Minibinder mutations against a DUF4258 domain-containing protein

The target is a DUF4258 domain-containing protein from the Telluria group.

Target sequence: MTTKQARKRTQLSKQQLEAYIRAESLDSQNVFFTNHVKQQMRKRHISVACVISTLREGRIKRTPEPNTMLGTLECRMEHYCTGHNVGVVVAISDDVPDLVLVTAMYI

Starting binder sequence: NPALARLSEKELRSLRILFAQGQAFLRALKRVMREHPRAEFSELMRRTVASAPGGERERFERSAERYARFYGHAGLTVPEFRALVEAQ

Predicted starting complex, target first:
Amino acid sequence: MTTKQARKRTQLSKQQLEAYIRAESLDSQNVFFTNHVKQQMRKRHISVACVISTLREGRIKRTPEPNTMLGTLECRMEHYCTGHNVGVVVAISDDVPDLVLVTAMYI
Amino acid sequence: NPALARLSEKELRSLRILFAQGQAFLRALKRVMREHPRAEFSELMRRTVASAPGGERERFERSAERYARFYGHAGLTVPEFRALVEAQ
Repeated sequence: MTTKQARKRTQLSKQQLEAYIRAESLDSQNVFFTNHVKQQMRKRHISVACVISTLREGRIKRTPEPNTMLGTLECRMEHYCTGHNVGVVVAISDDVPDLVLVTAMYI
Repeated sequence: NPALARLSEKELRSLRILFAQGQAFLRALKRVMREHPRAEFSELMRRTVASAPGGERERFERSAERYARFYGHAGLTVPEFRALVEAQ
């Protein structure tokens, strides 16, 4: 495991990023809900089930945004759930499988 | 925490990501901070990496690099950094 993997995830296409996020979200231990996103979900009445569906079945429609300070990539997954389009912003890095949920919203 | 009051919205977002992406590193850092209450930032990073469990050294090294980038970018003092970590 000496091979650097930082460029691999950040250079993926939208379709490849979708597949990565979908695959990693199958293991709930890879999905980290920040306190901020939990508060947004309560305030906006977005269920955990909708968030998980969005990670597992959603699509990336906006260009992912690099966070060069941390070496991470922020992707927005979008999915139709409970009569609304739901957006979930996920921060990913090249060195851990963790999906950090940053934002949840209705679109 | 006074550092939180002066951090920008983008810096706060990055801080949340930083802590979330390395929970094992964060736990180890908290332990190192308790054991070495006067250690400066670079020593905190070195000792935390040194404490990595088997097979986790490279992951801890990358976490330390992300912490260092945030620390420098946000212009934190060591006491501010300690306070932010301890609040987690």

Nothing here is measured in the lab: structures and effects alike are computed predictions.

Trial 1. Should p.Arg13Asn + p.Arg16Ile be made, recognition of the target is predicted to stay about the same. In the binder's second helix, Asn13 gives up the arginine's salt bridge to target Glu74 but still rests against target Val102. Ile16 keeps the contact with target His36 and adds target Thr34. The mutations may each matter little, or they may cancel. The starting design remains the template, meaning the best design so far, on which each trial is built.

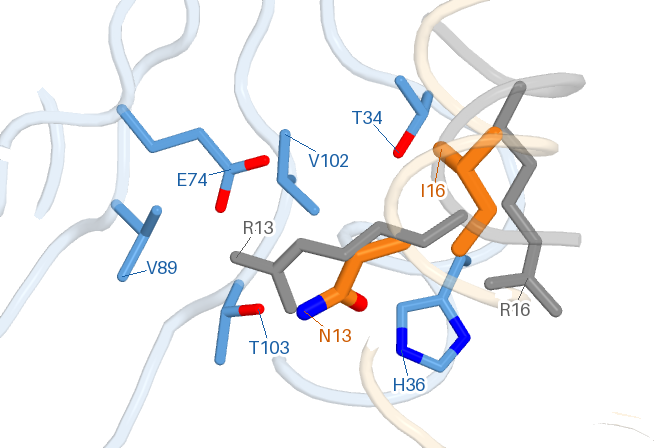
Close-up of p.Arg13Asn + p.Arg16Ile, with old side chains gray, new ones orange, and target residues including Thr34, His36, Glu74 and Val102 blue. Here and below, any dashes link polar atoms that lie close in one sampled model; the discussion ignores those that don't recur across predictions.

Trial 2. Following p.Leu4Glu + p.Ala20Gly + p.Gln21Arg, the binder is expected to hold the target far less tightly. In the template, Leu4 has no stable contact, Ala20 lies against target Phe32 and Val100, and Gln21 also meets that valine. The variant cannot be placed reliably on the target, so its contacts are unknown and no single mutation can be blamed. The template stays.

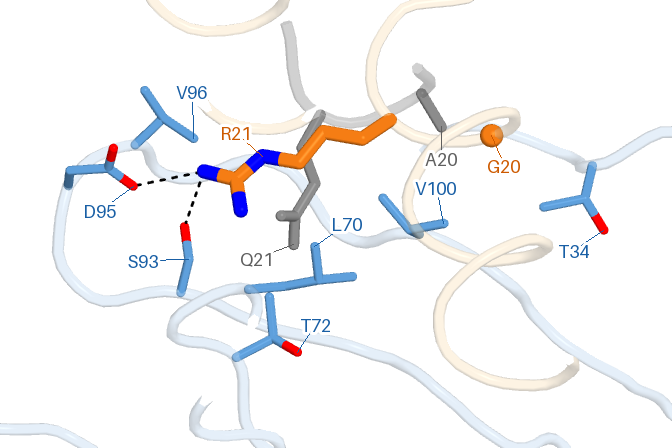
The p.Ala20Gly + p.Gln21Arg sites near target Thr34, Val96 and Val100.

Trial 3. The p.Arg13Gln + p.Ala20Ser + p.Glu58Arg variant's affinity is estimated to be lower than the template's. It removes the charge paired with target Glu74, puts a hydroxyl where binder Ala20 meets target Phe32 and Val100, and reverses a fifth-helix charge that only grazes target Met1. A polar group may suit that hydrophobic patch poorly, but the variant's placement is too uncertain to tell. It is dropped.

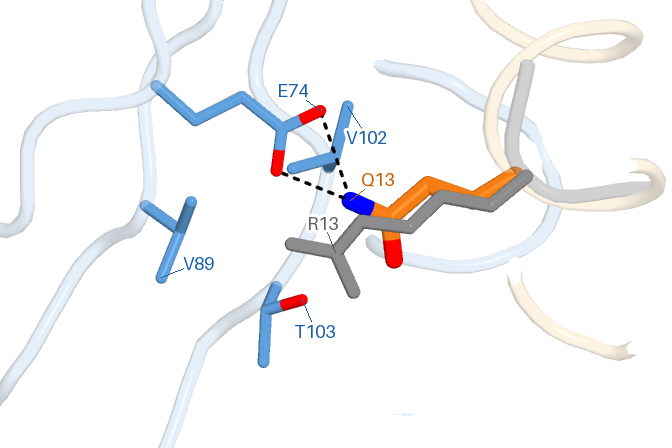
The p.Arg13Gln site with target Glu74, Val89 and Val102.

Trial 4. Against the template, p.Ile17Asn + p.Leu18Met is predicted to make a much poorer binder. Binder Ile17 sits among target Leu70, Ala91 and Val102, and binder Leu18 also leans on Leu70. No dependable binding mode emerges for the variant, which is set aside. Burying a polar asparagine among those nonpolar side chains is plausibly costly, although the methionine may contribute too.

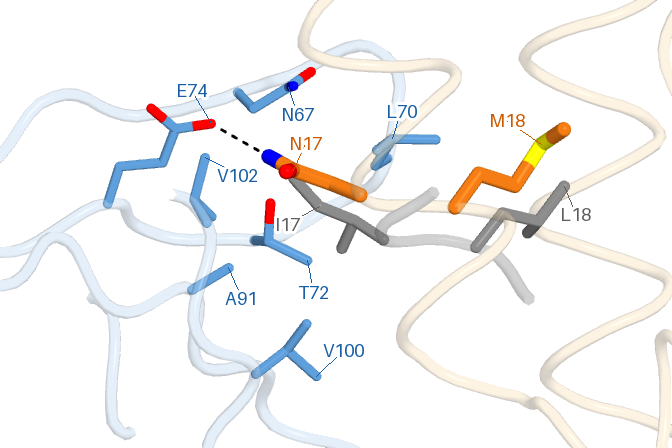
The p.Ile17Asn + p.Leu18Met sites with target Leu70, Ala91 and Val102.

Trial 5. Should p.Ser14Phe + p.Ala20Val be made, recognition is predicted to deteriorate sharply. Binder Ser14 hydrogen-bonds to target Asn67, which a phenylalanine side chain cannot do, and valine adds branched bulk beside target Phe32 and Val100. Enlarging these small residues may keep the second helix from seating, though the new contacts cannot be established. Neither mutation is kept.

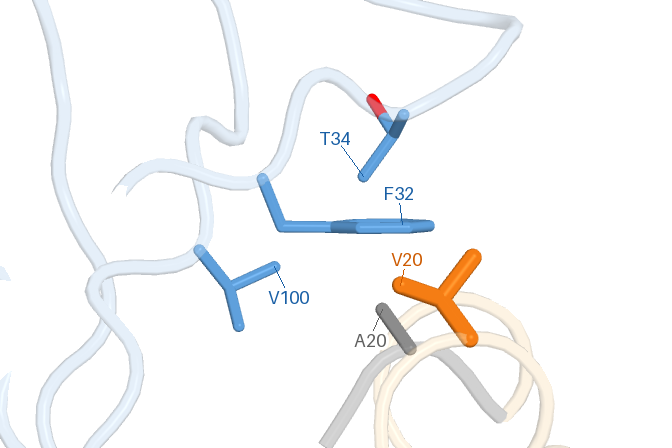
The p.Ala20Val site with target Phe32, Thr34 and Val100.

Trial 6. Following p.Leu18Val + p.Gln21Arg, modelled binding is far weaker. Valine has less reach than the leucine that touches target Leu70, and arginine brings a long, charged side chain to the position facing target Val100. The variant has no trustworthy placement and is discarded. Arg21 also appears in trial 2, which makes it suspect without isolating it.

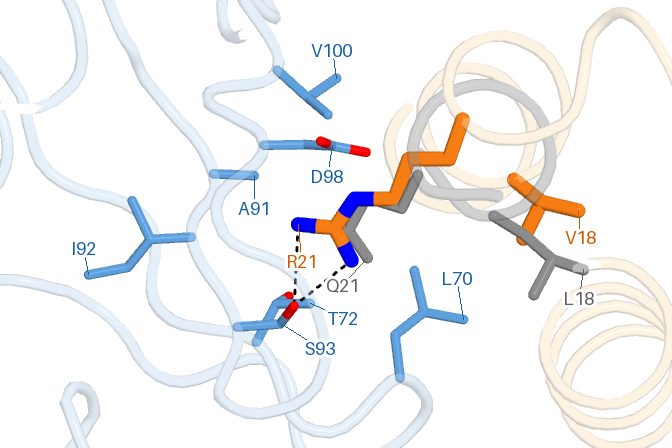
The p.Leu18Val + p.Gln21Arg sites with target Leu70, Ser93 and Val100.

Trial 7. The affinity of p.Arg69Glu + p.Phe70Leu + p.His73Tyr is estimated to fall below the template's. On the binder's fifth helix, Arg69 hydrogen-bonds to the backbone of target Met69 and Leu70, while binder Phe70 and His73 lie against that methionine. Glutamate cannot donate hydrogen bonds as arginine does, which is one possible cause, but the variant's binding mode is unresolved. The template stands.

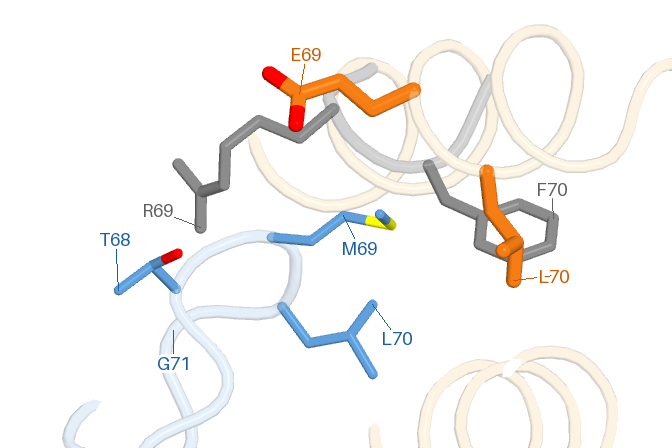
The binder's p.Arg69Glu + p.Phe70Leu sites with target Met69 and Leu70.

Trial 8. Compared with the template, p.Arg13Leu + p.Arg62Lys + p.Arg69Ser is predicted to give a poorer binder. The original arginines respectively pair with target Glu74, rest against target Asp95 and bond to the backbone of target Met69 and Leu70. Leucine lacks the charge and serine the reach for those roles, while lysine is a milder swap. Without a reliable model of the complex, the contacts cannot explain the loss, and the set is dropped.

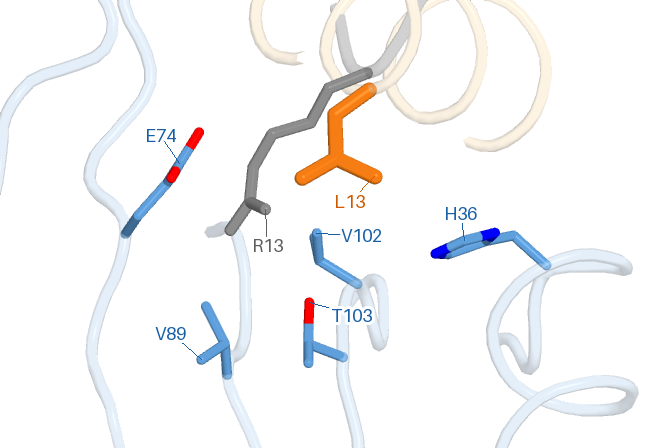
The p.Arg13Leu site with target His36, Glu74 and Val102.

Trial 9. Should p.Leu4Glu + p.Arg16Ile be made, recognition is predicted to improve. Binder position 4, in the first helix, has no lasting contact before or after. Ile16 covers target Thr34 as well as His36, suggesting that a compact hydrophobic side chain fits here, although it brings no net gain alongside Asn13 in trial 1. Elsewhere, binder Lys10 gains a salt bridge to target Glu65, Ile17 reaches target Glu74, and Gln21 bonds to the backbone of target Leu70, while binder Ser14, Gln21 and Arg62 lose some packing. Both mutations enter the template.

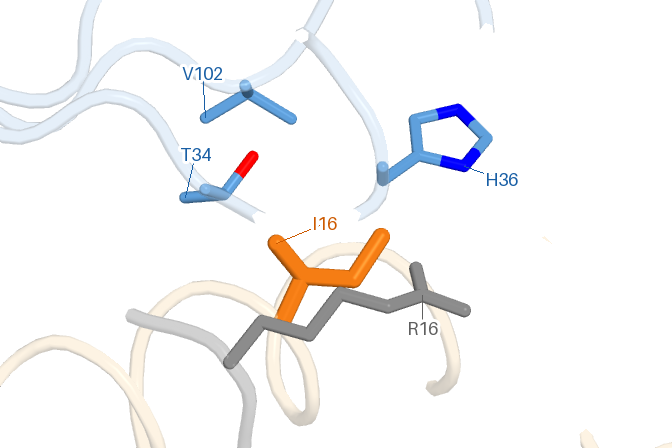
The p.Arg16Ile site with target Thr34, His36 and Val102.

Trial 10. Following p.Arg62Pro + p.Phe70Tyr, the binder is expected to bind much less tightly. Tyr70 still touches target Met69, but Pro62 only brushes target Asp95, where arginine forms a salt bridge. The binder shifts, and its Lys10, Gln21 and Arg59 lose their links to target Glu65, Leu70 and Asp95, respectively. Proline may distort the fifth helix, which would account for such widespread changes. The pair is rejected.

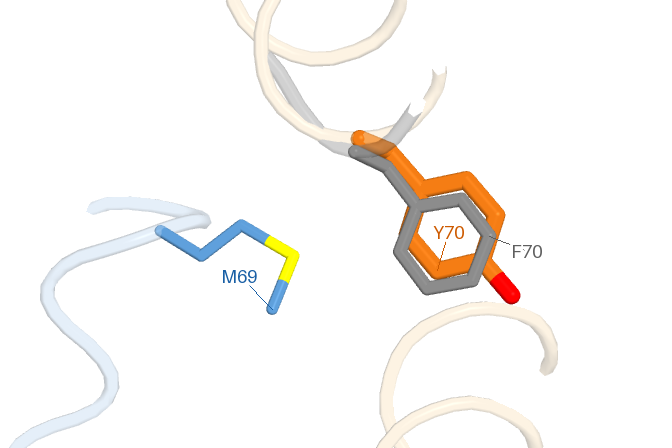
The p.Phe70Tyr site with target Met69.

Trial 11. The p.Lys10Leu + p.Ser14Ala + p.Leu18Gln variant's estimated affinity is far below the template's. It strips the groups that pair with target Glu65 and hydrogen-bond to target Asn67, and makes the residue against target Leu70 polar. Each is a plausible chemical mismatch, but the variant cannot be positioned with confidence and their shares are unknown. None is retained.

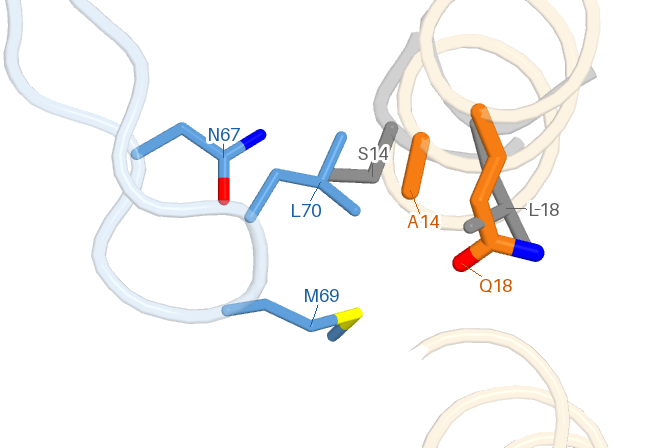
The p.Ser14Ala + p.Leu18Gln sites with target Asn67, Met69 and Leu70.

Trial 12. Against the template, p.Gln21Ser + p.Arg59Asn + p.His73Ile is predicted to leave a poorer binder. Binder Gln21 hydrogen-bonds to target Asp94 and the backbone of target Leu70, and Arg59 pairs with target Asp95; their shorter replacements hold no stable contact. Ile73 still meets target Met69. Salt bridges to target Glu65 and Asp94 also go, as does binder Ala20's contact with target Val100. Lost polar links probably contribute, and the template is unchanged.

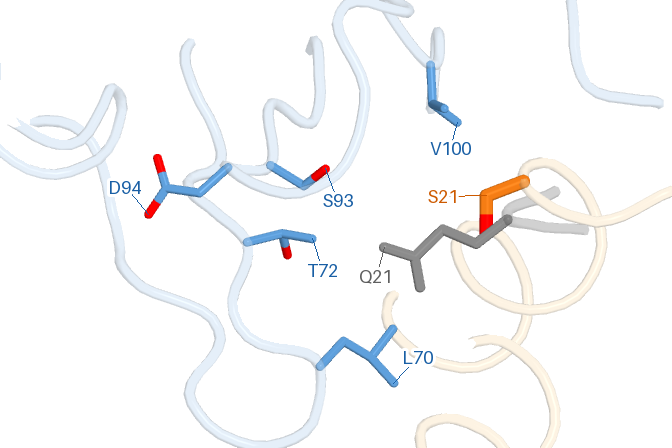
The p.Gln21Ser site with target Leu70, Asp94 and Val100.

Trial 13. Should p.Gln21Lys + p.Arg62His be made, recognition is expected to deteriorate. Lys21 trades the glutamine's hydrogen bonds for ones to target Ser93 and the backbone of target Asp98, and touches target Val100. His62 scarcely reaches target Asp95, the arginine's former partner. Binder Arg59 and Arg66 lose salt bridges to target Asp95 and Asp94, though Arg66 gains a bond to the backbone of target Leu70. The new contacts seem not to repay the lost charge pairing, and the variant is dropped.

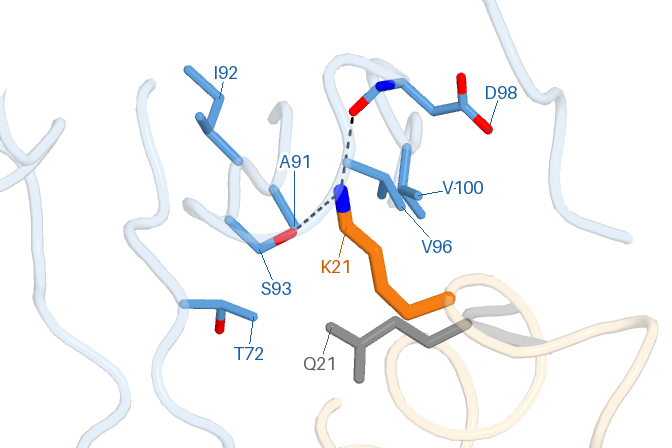
The p.Gln21Lys site with target Ser93, Asp98 and Val100.

Trial 14. Following p.Ala20Ser + p.Arg59Asp + p.His73Lys, computed binding is much weaker. Ser20 keeps target Phe32 but loses target Val100, while Lys73 stays against target Met69. Asp59 forfeits the salt bridge to target Asp95, and binder Arg66 loses its bridge to target Asp94. An acid near this acidic loop and a hydroxyl on a hydrophobic patch could both hurt. The template stays.

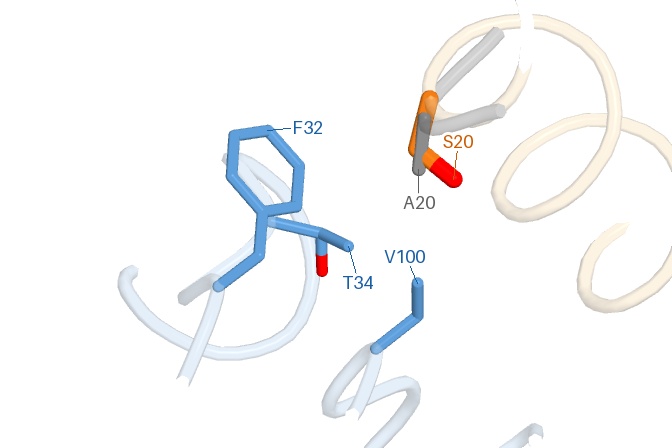
The p.Ala20Ser site with target Phe32, Thr34 and Val100.

Trial 15. The p.Pro2Ala + p.Ala20Gly variant's affinity is estimated to exceed the template's. Binder position 2 makes no lasting contact either way, and Gly20 only skims target Phe32 and Val100, on which alanine rests. Binder Leu12, Ile16 and Gln21 newly reach target His36, Val37 and Thr72, respectively, while binder Lys10, Arg59 and Arg66 lose salt bridges. Removing the methyl may let the second helix settle differently, although Ala2 could share the credit. The result also points further toward Arg21 as the problem in trial 2. Both mutations are carried forward.

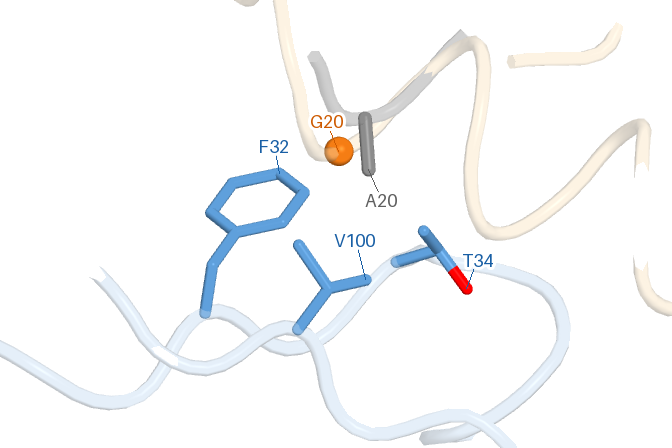
The p.Ala20Gly site with target Phe32, Thr34 and Val100.

Trial 16. Against the template, p.Lys10Arg + p.Arg13Asn + p.Arg66Leu is predicted to make a better binder. Where Lys10 has no stable partner, Arg10 pairs with target Glu65 and hydrogen-bonds to the backbone of target Pro66, as its broad guanidinium group allows. Asn13 and Leu66 give up salt bridges to target Glu74 and Asp95 but stay against target Val102 and Leu70, respectively. Binder Ile17 and Gln21 leave target Thr72, and Gln21 settles on target Val96 and Val100. Arg10 is a plausible, unisolated source of the gain. All three join the template.

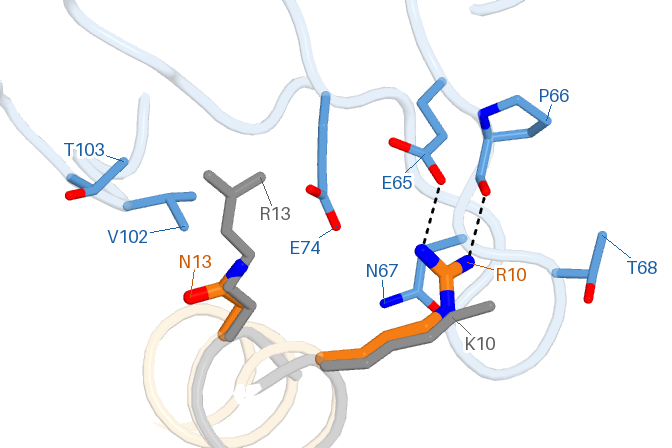
The p.Lys10Arg + p.Arg13Asn sites with target Glu65, Pro66, Glu74 and Val102.

Trial 17. Should p.Ile17Ala + p.Gln23Leu + p.Leu66Pro be made, recognition is predicted to deteriorate severely. Alanine removes most of the side chain that meets target Leu70, Glu74, Ala91 and Val102. Leucine replaces the third-helix glutamine lying on target Phe32, and proline replaces the fifth-helix leucine on target Leu70. A cavity and a disturbed helix are both plausible, but no credible placement is available to check them. The set is discarded.

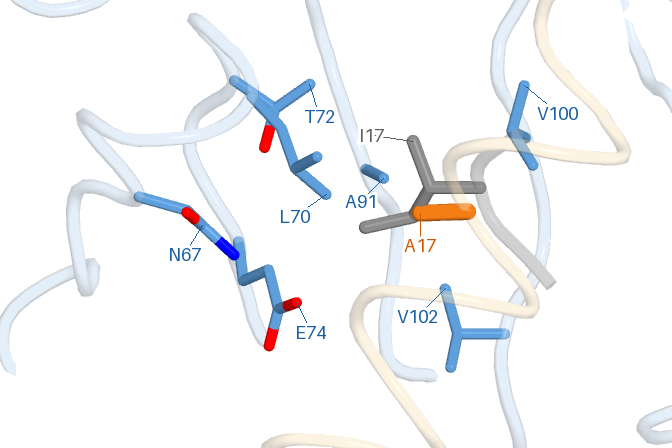
The p.Ile17Ala site with target Leu70, Glu74, Ala91 and Val102.

The best design overall is the template from trial 16, carrying p.Pro2Ala + p.Leu4Glu + p.Lys10Arg + p.Arg13Asn + p.Arg16Ile + p.Ala20Gly + p.Arg66Leu. It is predicted to bind far better than the starting design, and its interface is modelled with confidence.

Final binder sequence: NAAEARLSERELNSLIILFGQGQAFLRALKRVMREHPRAEFSELMRRTVASAPGGERERFERSAELYARFYGHAGLTVPEFRALVEAQ

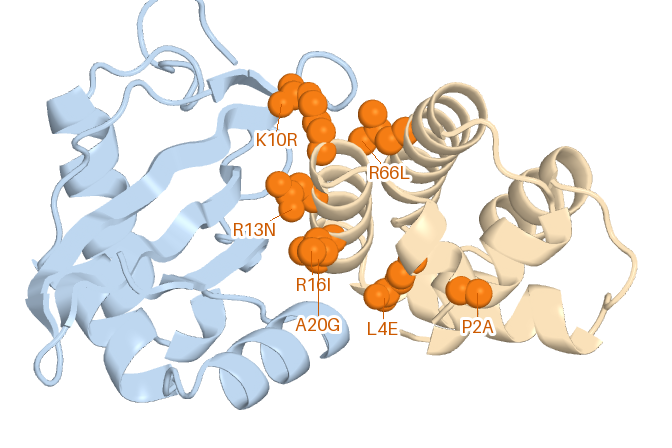
The whole final complex, with the target pale blue, the binder pale orange, and side chains that differ from the start as orange spheres.

The predictions favor a binder whose second helix lays hydrophobic side chains across the target: Ile16 on target Thr34, His36 and Val37, Ile17 among target Leu70, Ala91 and Val102, and Leu18 on target Leu70. Around these they favor a very small residue at binder position 20, glutamine at 21, a small hydrogen-bonding residue at 14 for target Asn67, and arginine at 10 for target Glu65. On the binder's fifth helix, the favored arrangement has Arg62 paired with target Asp95, Leu66 on target Leu70, and Arg69 and His73 at target Met69. Binder Leu12, Gln23 and Gln88 add contacts with target His36, Phe32 and Asn35, respectively. Salt bridges from binder positions 13 and 66 appear dispensable.

The predictions disfavor polar or smaller residues at binder positions 17 and 18, bulk at 14, serine or valine at 20, arginine at 21, acids at 59 or 69, and proline within the fifth helix. Because every trial combines mutations, these preferences for single positions remain inferences.